Nanobody substitutions against an archaeal Roadblock/LAMTOR2 domain

The target was a Roadblock/LAMTOR2 domain-containing protein from Archaea, possibly a single domain of a longer chain.

Target sequence: MKPGEAIKIRGIIGAGIFDVSGRLITYSSKTLTPEQADSTAMLCGTVYNLIGSIASLYSRFCGLRMDPVRRIDIYSSDFAISLMCSSRGCAGIIYNVNEIGKEKVEELLEGMVESIE

Its site combined a strand (Ile25 to Ser29), loop residues (Lys2, Leu24 and Lys30 to Thr33) and helical residues (Pro3, Gly4, Glu5, Ile7, Lys8, Pro34 and Asp38).

Starting nanobody sequence: QVQLVESGGGLVQAGGSLRLSCAASESDDSLKGMGWFRQAPGPEREFVATIFLSDGSTYYRNSVKGRFTISRDNAKNTVYLQMNNMKPEDTAVYYCAADKYFSYGDEDAADYWGQGTQVTVSS

Predicted complex (target, then binder):
Amino acid sequence: MKPGEAIKIRGIIGAGIFDVSGRLITYSSKTLTPEQADSTAMLCGTVYNLIGSIASLYSRFCGLRMDPVRRIDIYSSDFAISLMCSSRGCAGIIYNVNEIGKEKVEELLEGMVESIE
Amino acid sequence: QVQLVESGGGLVQAGGSLRLSCAASESDDSLKGMGWFRQAPGPEREFVATIFLSDGSTYYRNSVKGRFTISRDNAKNTVYLQMNNMKPEDTAVYYCAADKYFSYGDEDAADYWGQGTQVTVSS
């Protein structure tokens, strides 16, 4: 699934593909300008790498395998940002939590990550 | 609705230049960007360039960066693709596209498509 397909679903505000360094590769949104989308991808990449490092350390200390991190979600009252990464790259979705459920967003993220060459 | 009409395609020798034009039949304030995709023999269209109509910022496929330039004429609702130092691998049908979404690199975001214009680069 590509970002342009995802944003046609009710509740999806924006969707993008970025690399693990936070460089935006492709995106679609009705509201996010290119500058805002680039900044969002950079933020998501930074968070993914920081949380990945913490998850690796935690796994060693506690014996609970938390790496690699599969999904990160940032929730507010009305909107959320969710991301999912693989060795090929990362997918991210910005959505309205009152219009689409997190399980559907996970399904979309999986489809987008699988589409990364 | 908005109709996109491409022109300027043709045959060019390797190292040569062509300029494509895409005229929109009317202005549409909901449009966020216009750009170009191309399709060689095969199923996939590939992104070439986009210009954002709000601020004129531009984005290019890496393989054409430095050789191709997208620009627009606001008064004529027209975008141009200047293609310099052309290579045989640039041979394709070039399609103009217009988007109501902010997007780059994603053909599924396009709301309007032109009919396409053939560009052939001979060696």

Numbering runs sequentially along each chain and follows no antibody scheme. All structures and binding effects described here were computed, not measured. Each variant was made from, and compared with, the best design up to that point, called the working design.

1. Y104F removed the hydroxyl from Tyr104 in the nanobody's CDR3. The old residue had no assignable contacts, because the starting design could not be placed reliably on the target. Predicted affinity rose, and this variant became the working design. Phe104 lay against target Leu24, Ile25, Thr26 and Tyr27, with its backbone hydrogen-bonded to Thr26 and to the backbone of Tyr27. A plain ring probably fitted this strand surface better than one tipped with a hydroxyl.

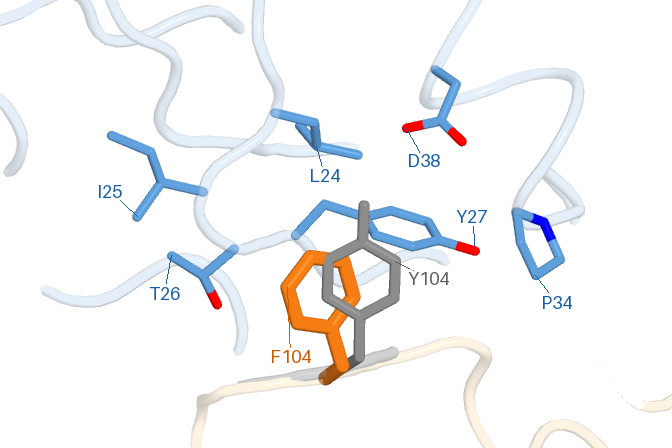
Y104F near target Leu24 to Tyr27, Pro34 and Asp38, with the old side chain gray, the new one orange and target residues blue. In every panel, a dashed line is a polar contact in that particular model; some don't hold up in repeat predictions, and the text doesn't count them.

2. S103L/D106Y changed two polar CDR3 residues. Ser103 had hydrogen-bonded to target Ser28 and the Tyr27 backbone, while Asp106 had touched target Lys2 and hydrogen-bonded to the Gly4 backbone. The modelled interaction got much weaker, and no dependable binding position remained. Added bulk and lost hydrogen bonds were plausible causes, though the two substitutions could not be separated.

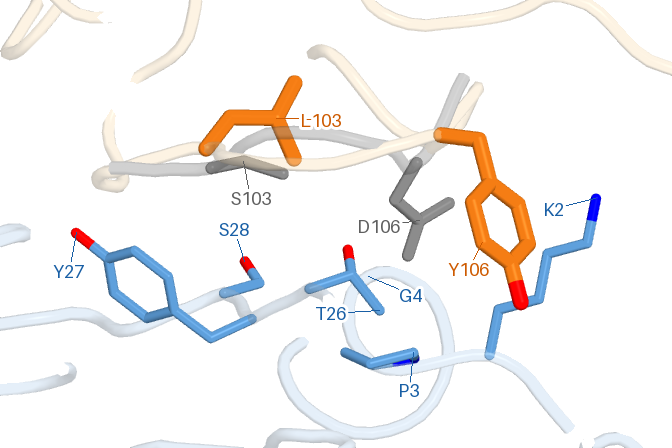
S103L/D106Y beside target Lys2 to Gly4 and Thr26 to Ser28.

3. Y101R/F104Y replaced CDR3 Tyr101, which had rested on target Ile7 and Lys30, and restored the hydroxyl to Phe104 on the target strand. This variant was predicted to bind far worse. Like the starting design, which also had Tyr104, it lacked a reliable placement. That pointed toward the hydroxyl, although Arg101 may have contributed.

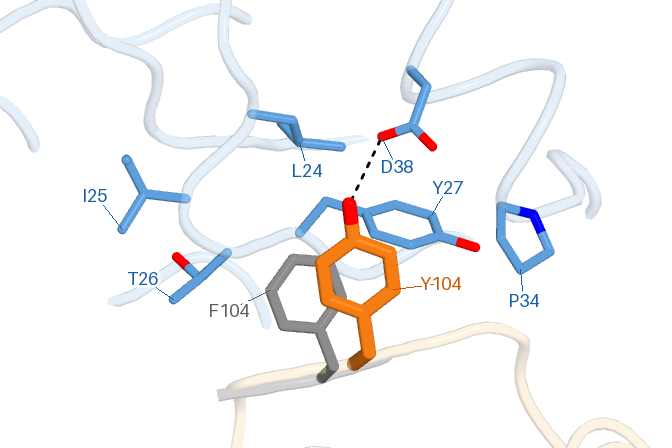
F104Y beside target Leu24 to Tyr27, Pro34 and Asp38.

4. Y59A cut back a CDR2 tyrosine that had leaned on target Pro34 and hydrogen-bonded to Asp38. Predicted affinity fell sharply, and the nanobody's position became uncertain. Alanine was presumably too short to reach either partner.

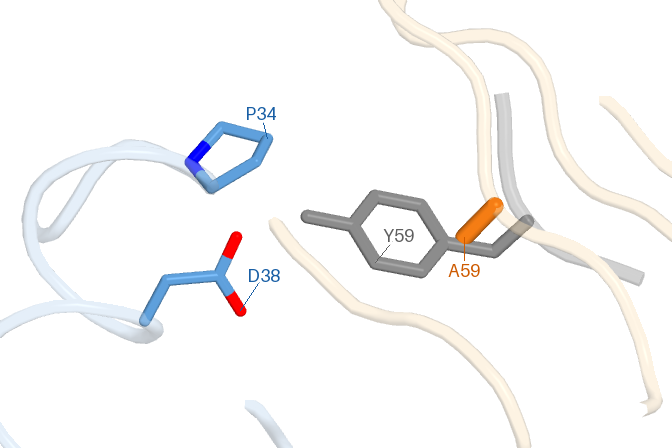
Y59A near target Pro34 and Asp38.

5. Y59F kept the ring that had met target Pro34 but removed the hydroxyl that had bonded to Asp38. The modelled interaction weakened, though less than with alanine. Again the complex had no trustworthy arrangement, which suggested that the ring alone was insufficient and that a polar partner for Asp38 mattered.

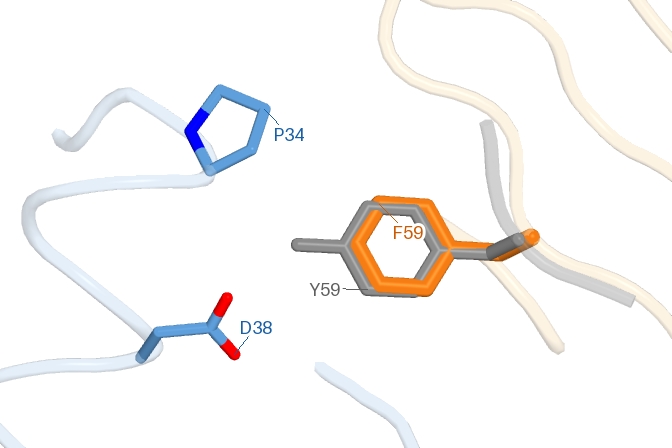
Y59F near target Pro34 and Asp38.

6. F52I put a branched aliphatic side chain in place of CDR2 Phe52, which had lain against target Pro34. Predicted affinity dropped steeply, with no credible docking. Proline rings often sit well against aromatic faces, so hydrophobicity without that flat shape may not have been enough.

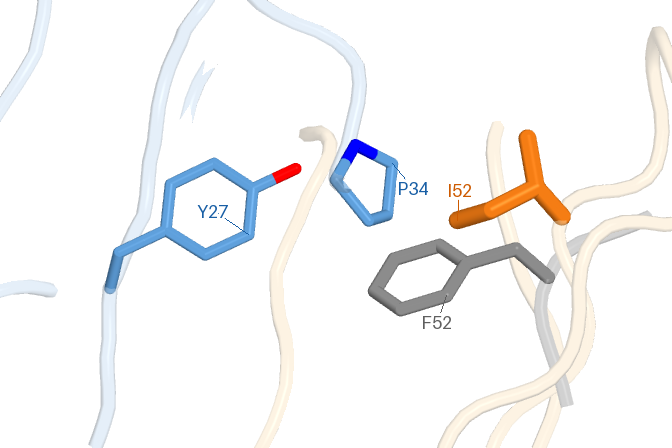
F52I near target Tyr27 and Pro34.

7. F104N exchanged the CDR3 ring covering target Leu24 to Tyr27 for a small amide. The variant was predicted to bind worse, although it still had a defined position. Asn104 kept the backbone pairing with target Tyr27 and hydrogen-bonded to Thr26 and the Ile25 and Tyr27 backbones. Nanobody Asp108 also gained contacts with target Gly4 and Lys8. These polar bonds apparently did not repay the lost packing against Leu24 and Ile25.

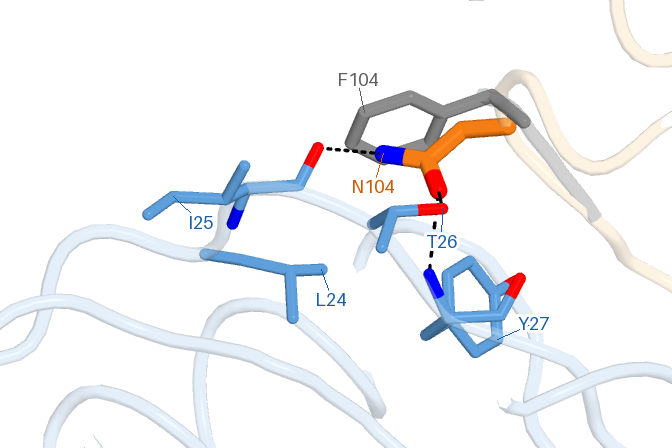
F104N beside target Leu24, Ile25, Thr26 and Tyr27.

8. F52S replaced the CDR2 ring next to target Pro34 with a small polar group. The modelled interaction became far weaker, and the nanobody could not be located with confidence. Together with the isoleucine result, this suggested a need for a broad aromatic surface here.

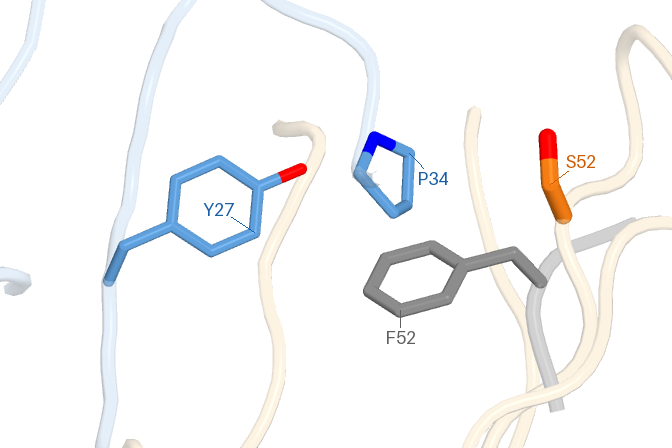
F52S near target Tyr27 and Pro34.

9. F102R altered a CDR3 residue that had nestled among target Tyr27, Thr31, Leu32, Thr33 and Pro34 while pairing its backbone with that of Ser29. Predicted affinity fell, and the binding arrangement became unclear. A flexible, charged side chain was probably a poor substitute for a ring in this uncharged niche.

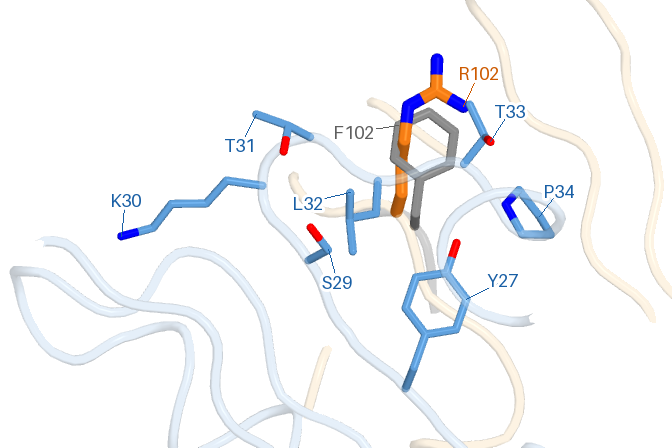
F102R beside target Tyr27 and Ser29 to Pro34.

10. D108T removed a negative charge from CDR3, where Asp108 had sat close to the similarly charged target Glu5. The modelled interaction got much stronger, and the substitution joined the working design. Thr108 fitted against target Lys2, Gly4 and Glu5, hydrogen-bonded to the Glu5 backbone and used its own backbone to bond to Lys8. Nanobody Glu107 also gained a salt bridge with target Lys2. Relief of repulsion probably let the loop settle against this helix.

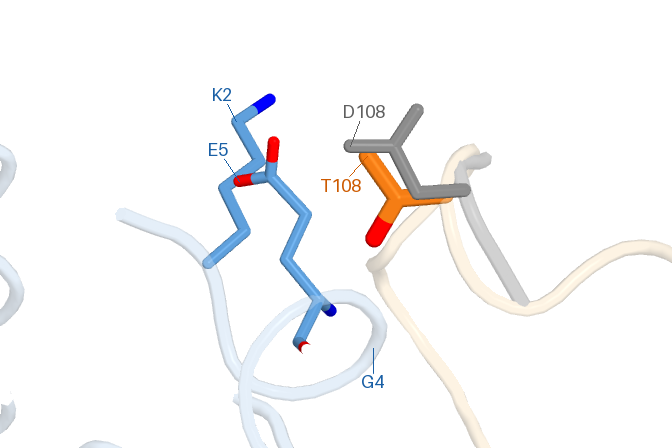
D108T beside target Lys2, Gly4 and Glu5.

11. Y59H/S103T changed the CDR2 tyrosine that had reached target Pro34 and Asp38, along with the CDR3 serine bonded to target Tyr27 and Ser28. The pair was predicted to bind much worse. Thr103 preserved the serine's contacts, but His59 made no lasting ones, and nanobody Phe52 lost its contact with target Tyr27. The shorter histidine was the likelier cause, although neither substitution was tested alone.

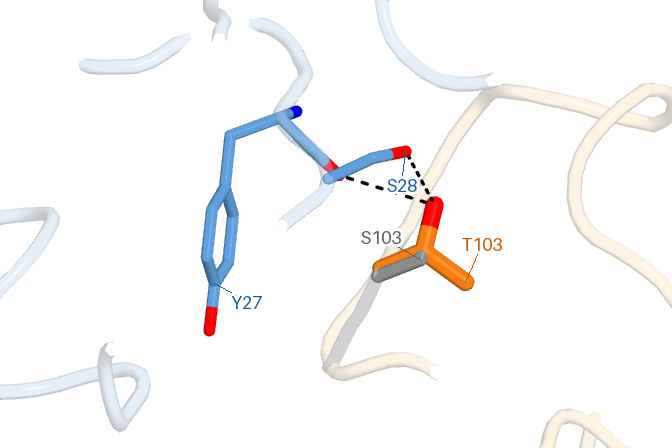
S103T beside target Tyr27 and Ser28.

12. Y59R placed a long, positively charged side chain where CDR2 Tyr59 had touched target Pro34 and hydrogen-bonded to Asp38. Predicted affinity rose, and Arg59 was carried forward. It formed a salt bridge with Asp38 while giving up the Pro34 contact. Across the substitutions at this position, reaching Asp38 with a hydrogen-bond donor seemed to count most, and an opposite charge appeared to help further.

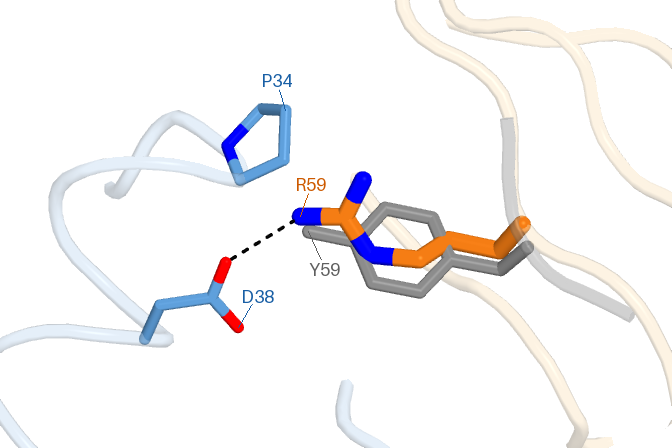
Y59R near target Pro34 and Asp38.

13. D106L swapped the CDR3 aspartate bonded to the target Gly4 backbone for a nonpolar residue of similar size. The modelled interaction weakened greatly. Leu106 only grazed target Lys2 and Thr26. Nanobody Thr108 also lost its packing on target Lys2 and Glu5, as did Phe52 on Tyr27. Backbone NH groups at the start of a helix often welcome a carboxylate, so Asp106 may have anchored the loop there.

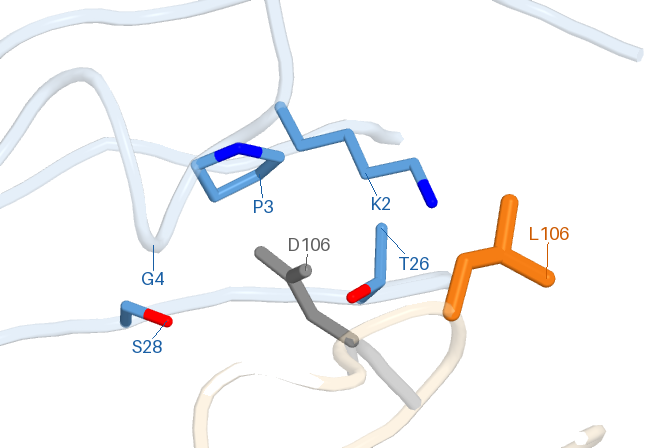
D106L near target Lys2 to Gly4, Thr26 and Ser28.

14. Y101R/T108S changed two CDR3 residues: Tyr101, which had touched target Ile7 and Lys30, and Thr108, which had packed against target Lys2, Gly4 and Glu5. Predicted affinity declined. Arg101 retained only the Ile7 contact, and Ser108 kept the hydrogen bonds to Glu5 and Lys8 but lost the packing. Either the missing methyl group or a positive charge near Lys30 could have been responsible.

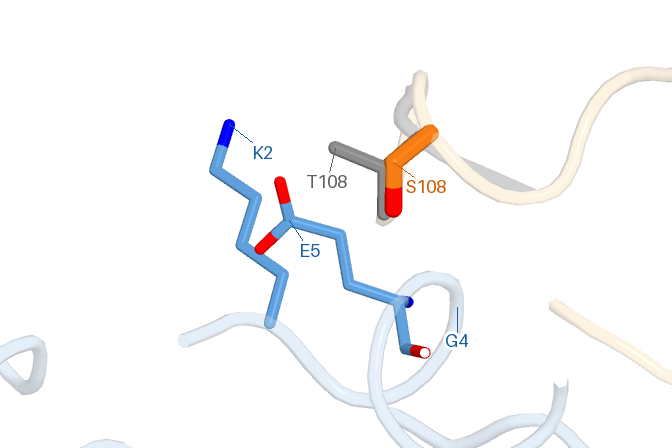
T108S beside target Lys2, Gly4 and Glu5.

15. M34V shortened a CDR1 methionine that had made no persistent contact with the target. Predicted affinity was essentially unchanged, and the working design kept Met34. Valine also stayed clear of the target, consistent with a position outside the interface.

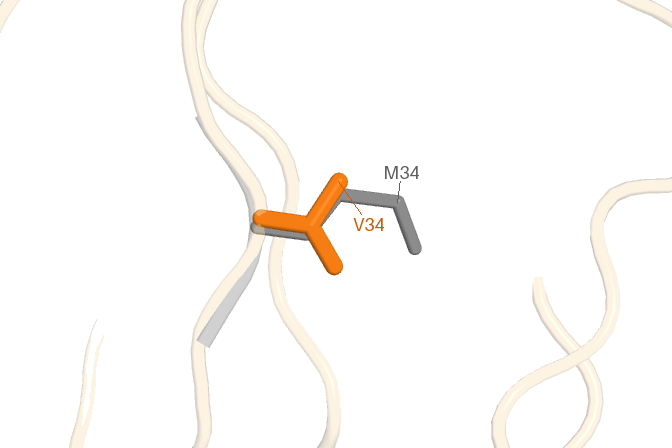
M34V, with no target residue near enough to be drawn.

16. S103E introduced a longer, acidic side chain at the CDR3 serine that had hydrogen-bonded to target Ser28 and the Tyr27 backbone. This variant was predicted to bind far worse. Glu103 still touched Ser28 but made neither hydrogen bond, and nanobody Thr108 lost contact with target Lys2. The position seemed to call for a short hydroxyl-bearing side chain close to the strand.

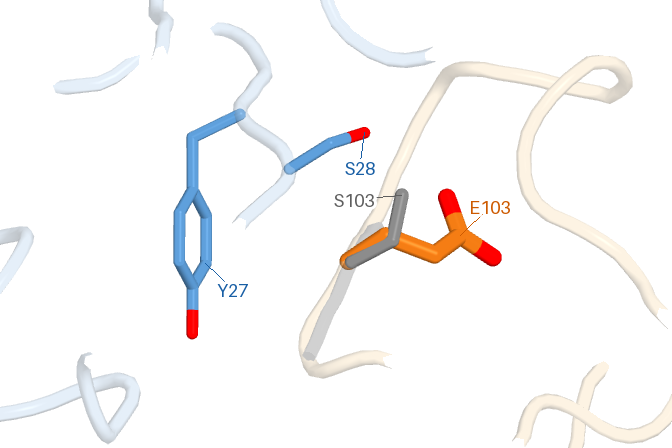
S103E beside target Tyr27 and Ser28.

17. D99N/Y101I neutralized CDR3 Asp99, which had no stable target contact, and replaced the Tyr101 ring lying on target Ile7 and Lys30. The modelled interaction got stronger, and both substitutions entered the working design. Asn99 remained out of contact, while Ile101 touched the same residues as the tyrosine had. The contacts did not explain the gain, and neither substitution could be credited alone.

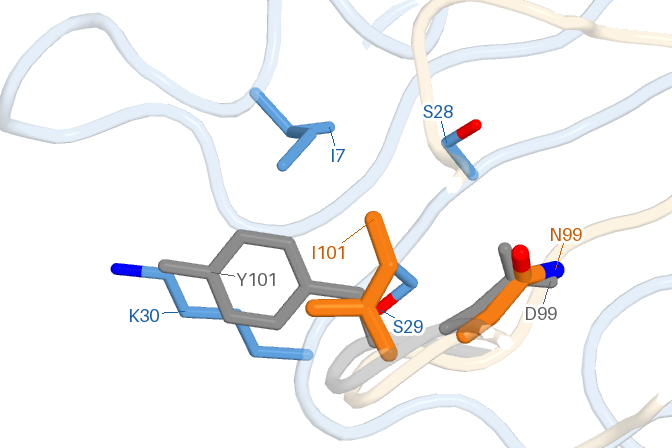
D99N/Y101I near target Ile7 and Ser28 to Lys30.

18. F102S/D106Y replaced CDR3 Phe102, seated against target Tyr27 and Lys30 to Pro34, and Asp106, which had touched target Lys2 and hydrogen-bonded to Ser28 and the Gly4 backbone. Predicted affinity fell a long way, and no convincing complex emerged. Both positions had been sensitive to single substitutions, so either or both could have caused the loss.

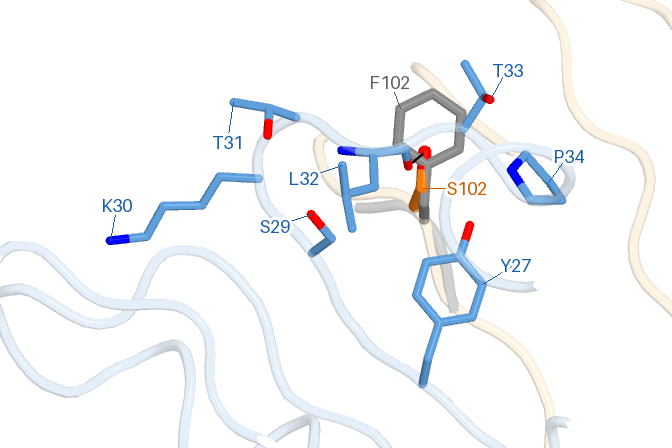
F102S beside target Tyr27 and Ser29 to Pro34.

19. I101S shrank the CDR3 side chain resting on target Ile7 and Lys30. The variant was predicted to bind about as well, and Ile101 stayed in the working design. Ser101 merely brushed target Ile7, Ser29 and Lys30. Nanobody Asp106 lost contact with target Lys2, while Thr108 recovered a backbone hydrogen bond to Lys8 that the working design lacked. Packing at position 101 therefore seemed to contribute little, or its loss was offset.

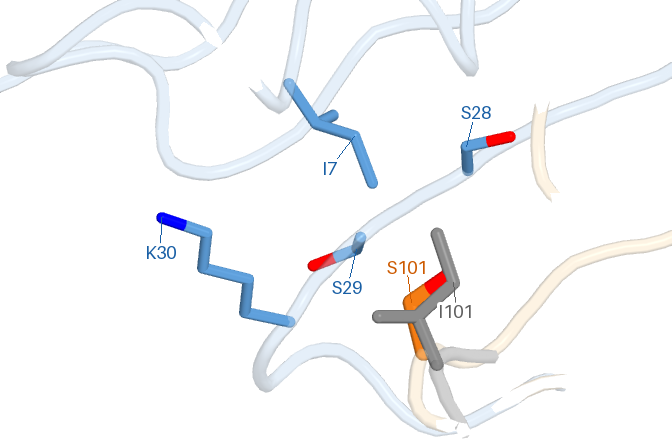
I101S near target Ile7 and Ser28 to Lys30.

The best design overall was variant 17, carrying Y59R/D99N/Y101I/Y104F/D108T. It was predicted to bind far better than the starting nanobody, and its interface was modelled with confidence.

Final nanobody sequence: QVQLVESGGGLVQAGGSLRLSCAASESDDSLKGMGWFRQAPGPEREFVATIFLSDGSTRYRNSVKGRFTISRDNAKNTVYLQMNNMKPEDTAVYYCAANKIFSFGDETAADYWGQGTQVTVSS

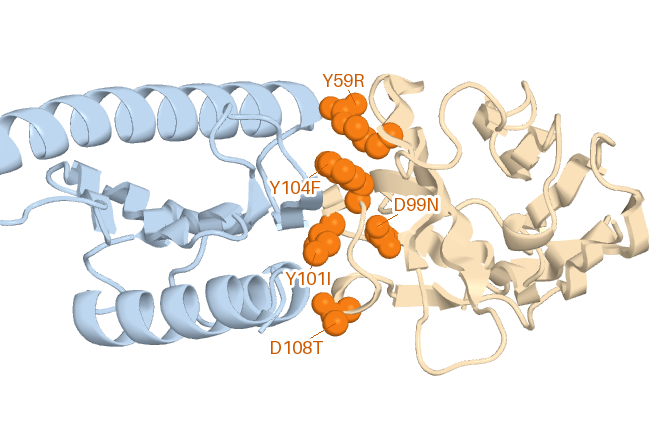
The whole final complex, with the target pale blue, the nanobody pale orange and side chains that differ from the start shown as orange spheres.

The predictions favored a CDR3 that paired its backbone with the target strand at Tyr27 and Ser29. Along that stretch they favored Phe102 against target Tyr27 and Lys30 to Pro34, a small Ser103 hydrogen-bonded to target Tyr27 and Ser28, and Phe104 over target Leu24 to Tyr27. At the nearby helix they favored Asp106 bonded to the target Gly4 backbone and a neutral Thr108 beside target Glu5, with Glu107 forming a salt bridge to target Lys2. In CDR2 they favored an aromatic Phe52 against target Pro34 and Tyr27, and a long, positive Arg59 for target Asp38. Nanobody positions 34 and 101 each tolerated a smaller side chain.

The predictions argued against losing the rings at nanobody positions 52, 102 and 104, or adding a hydroxyl to the ring at 104. They also disfavored a long acidic residue at 103, a nonpolar one at 106, a negative charge at 108, and any side chain at 59 unable to bond to target Asp38.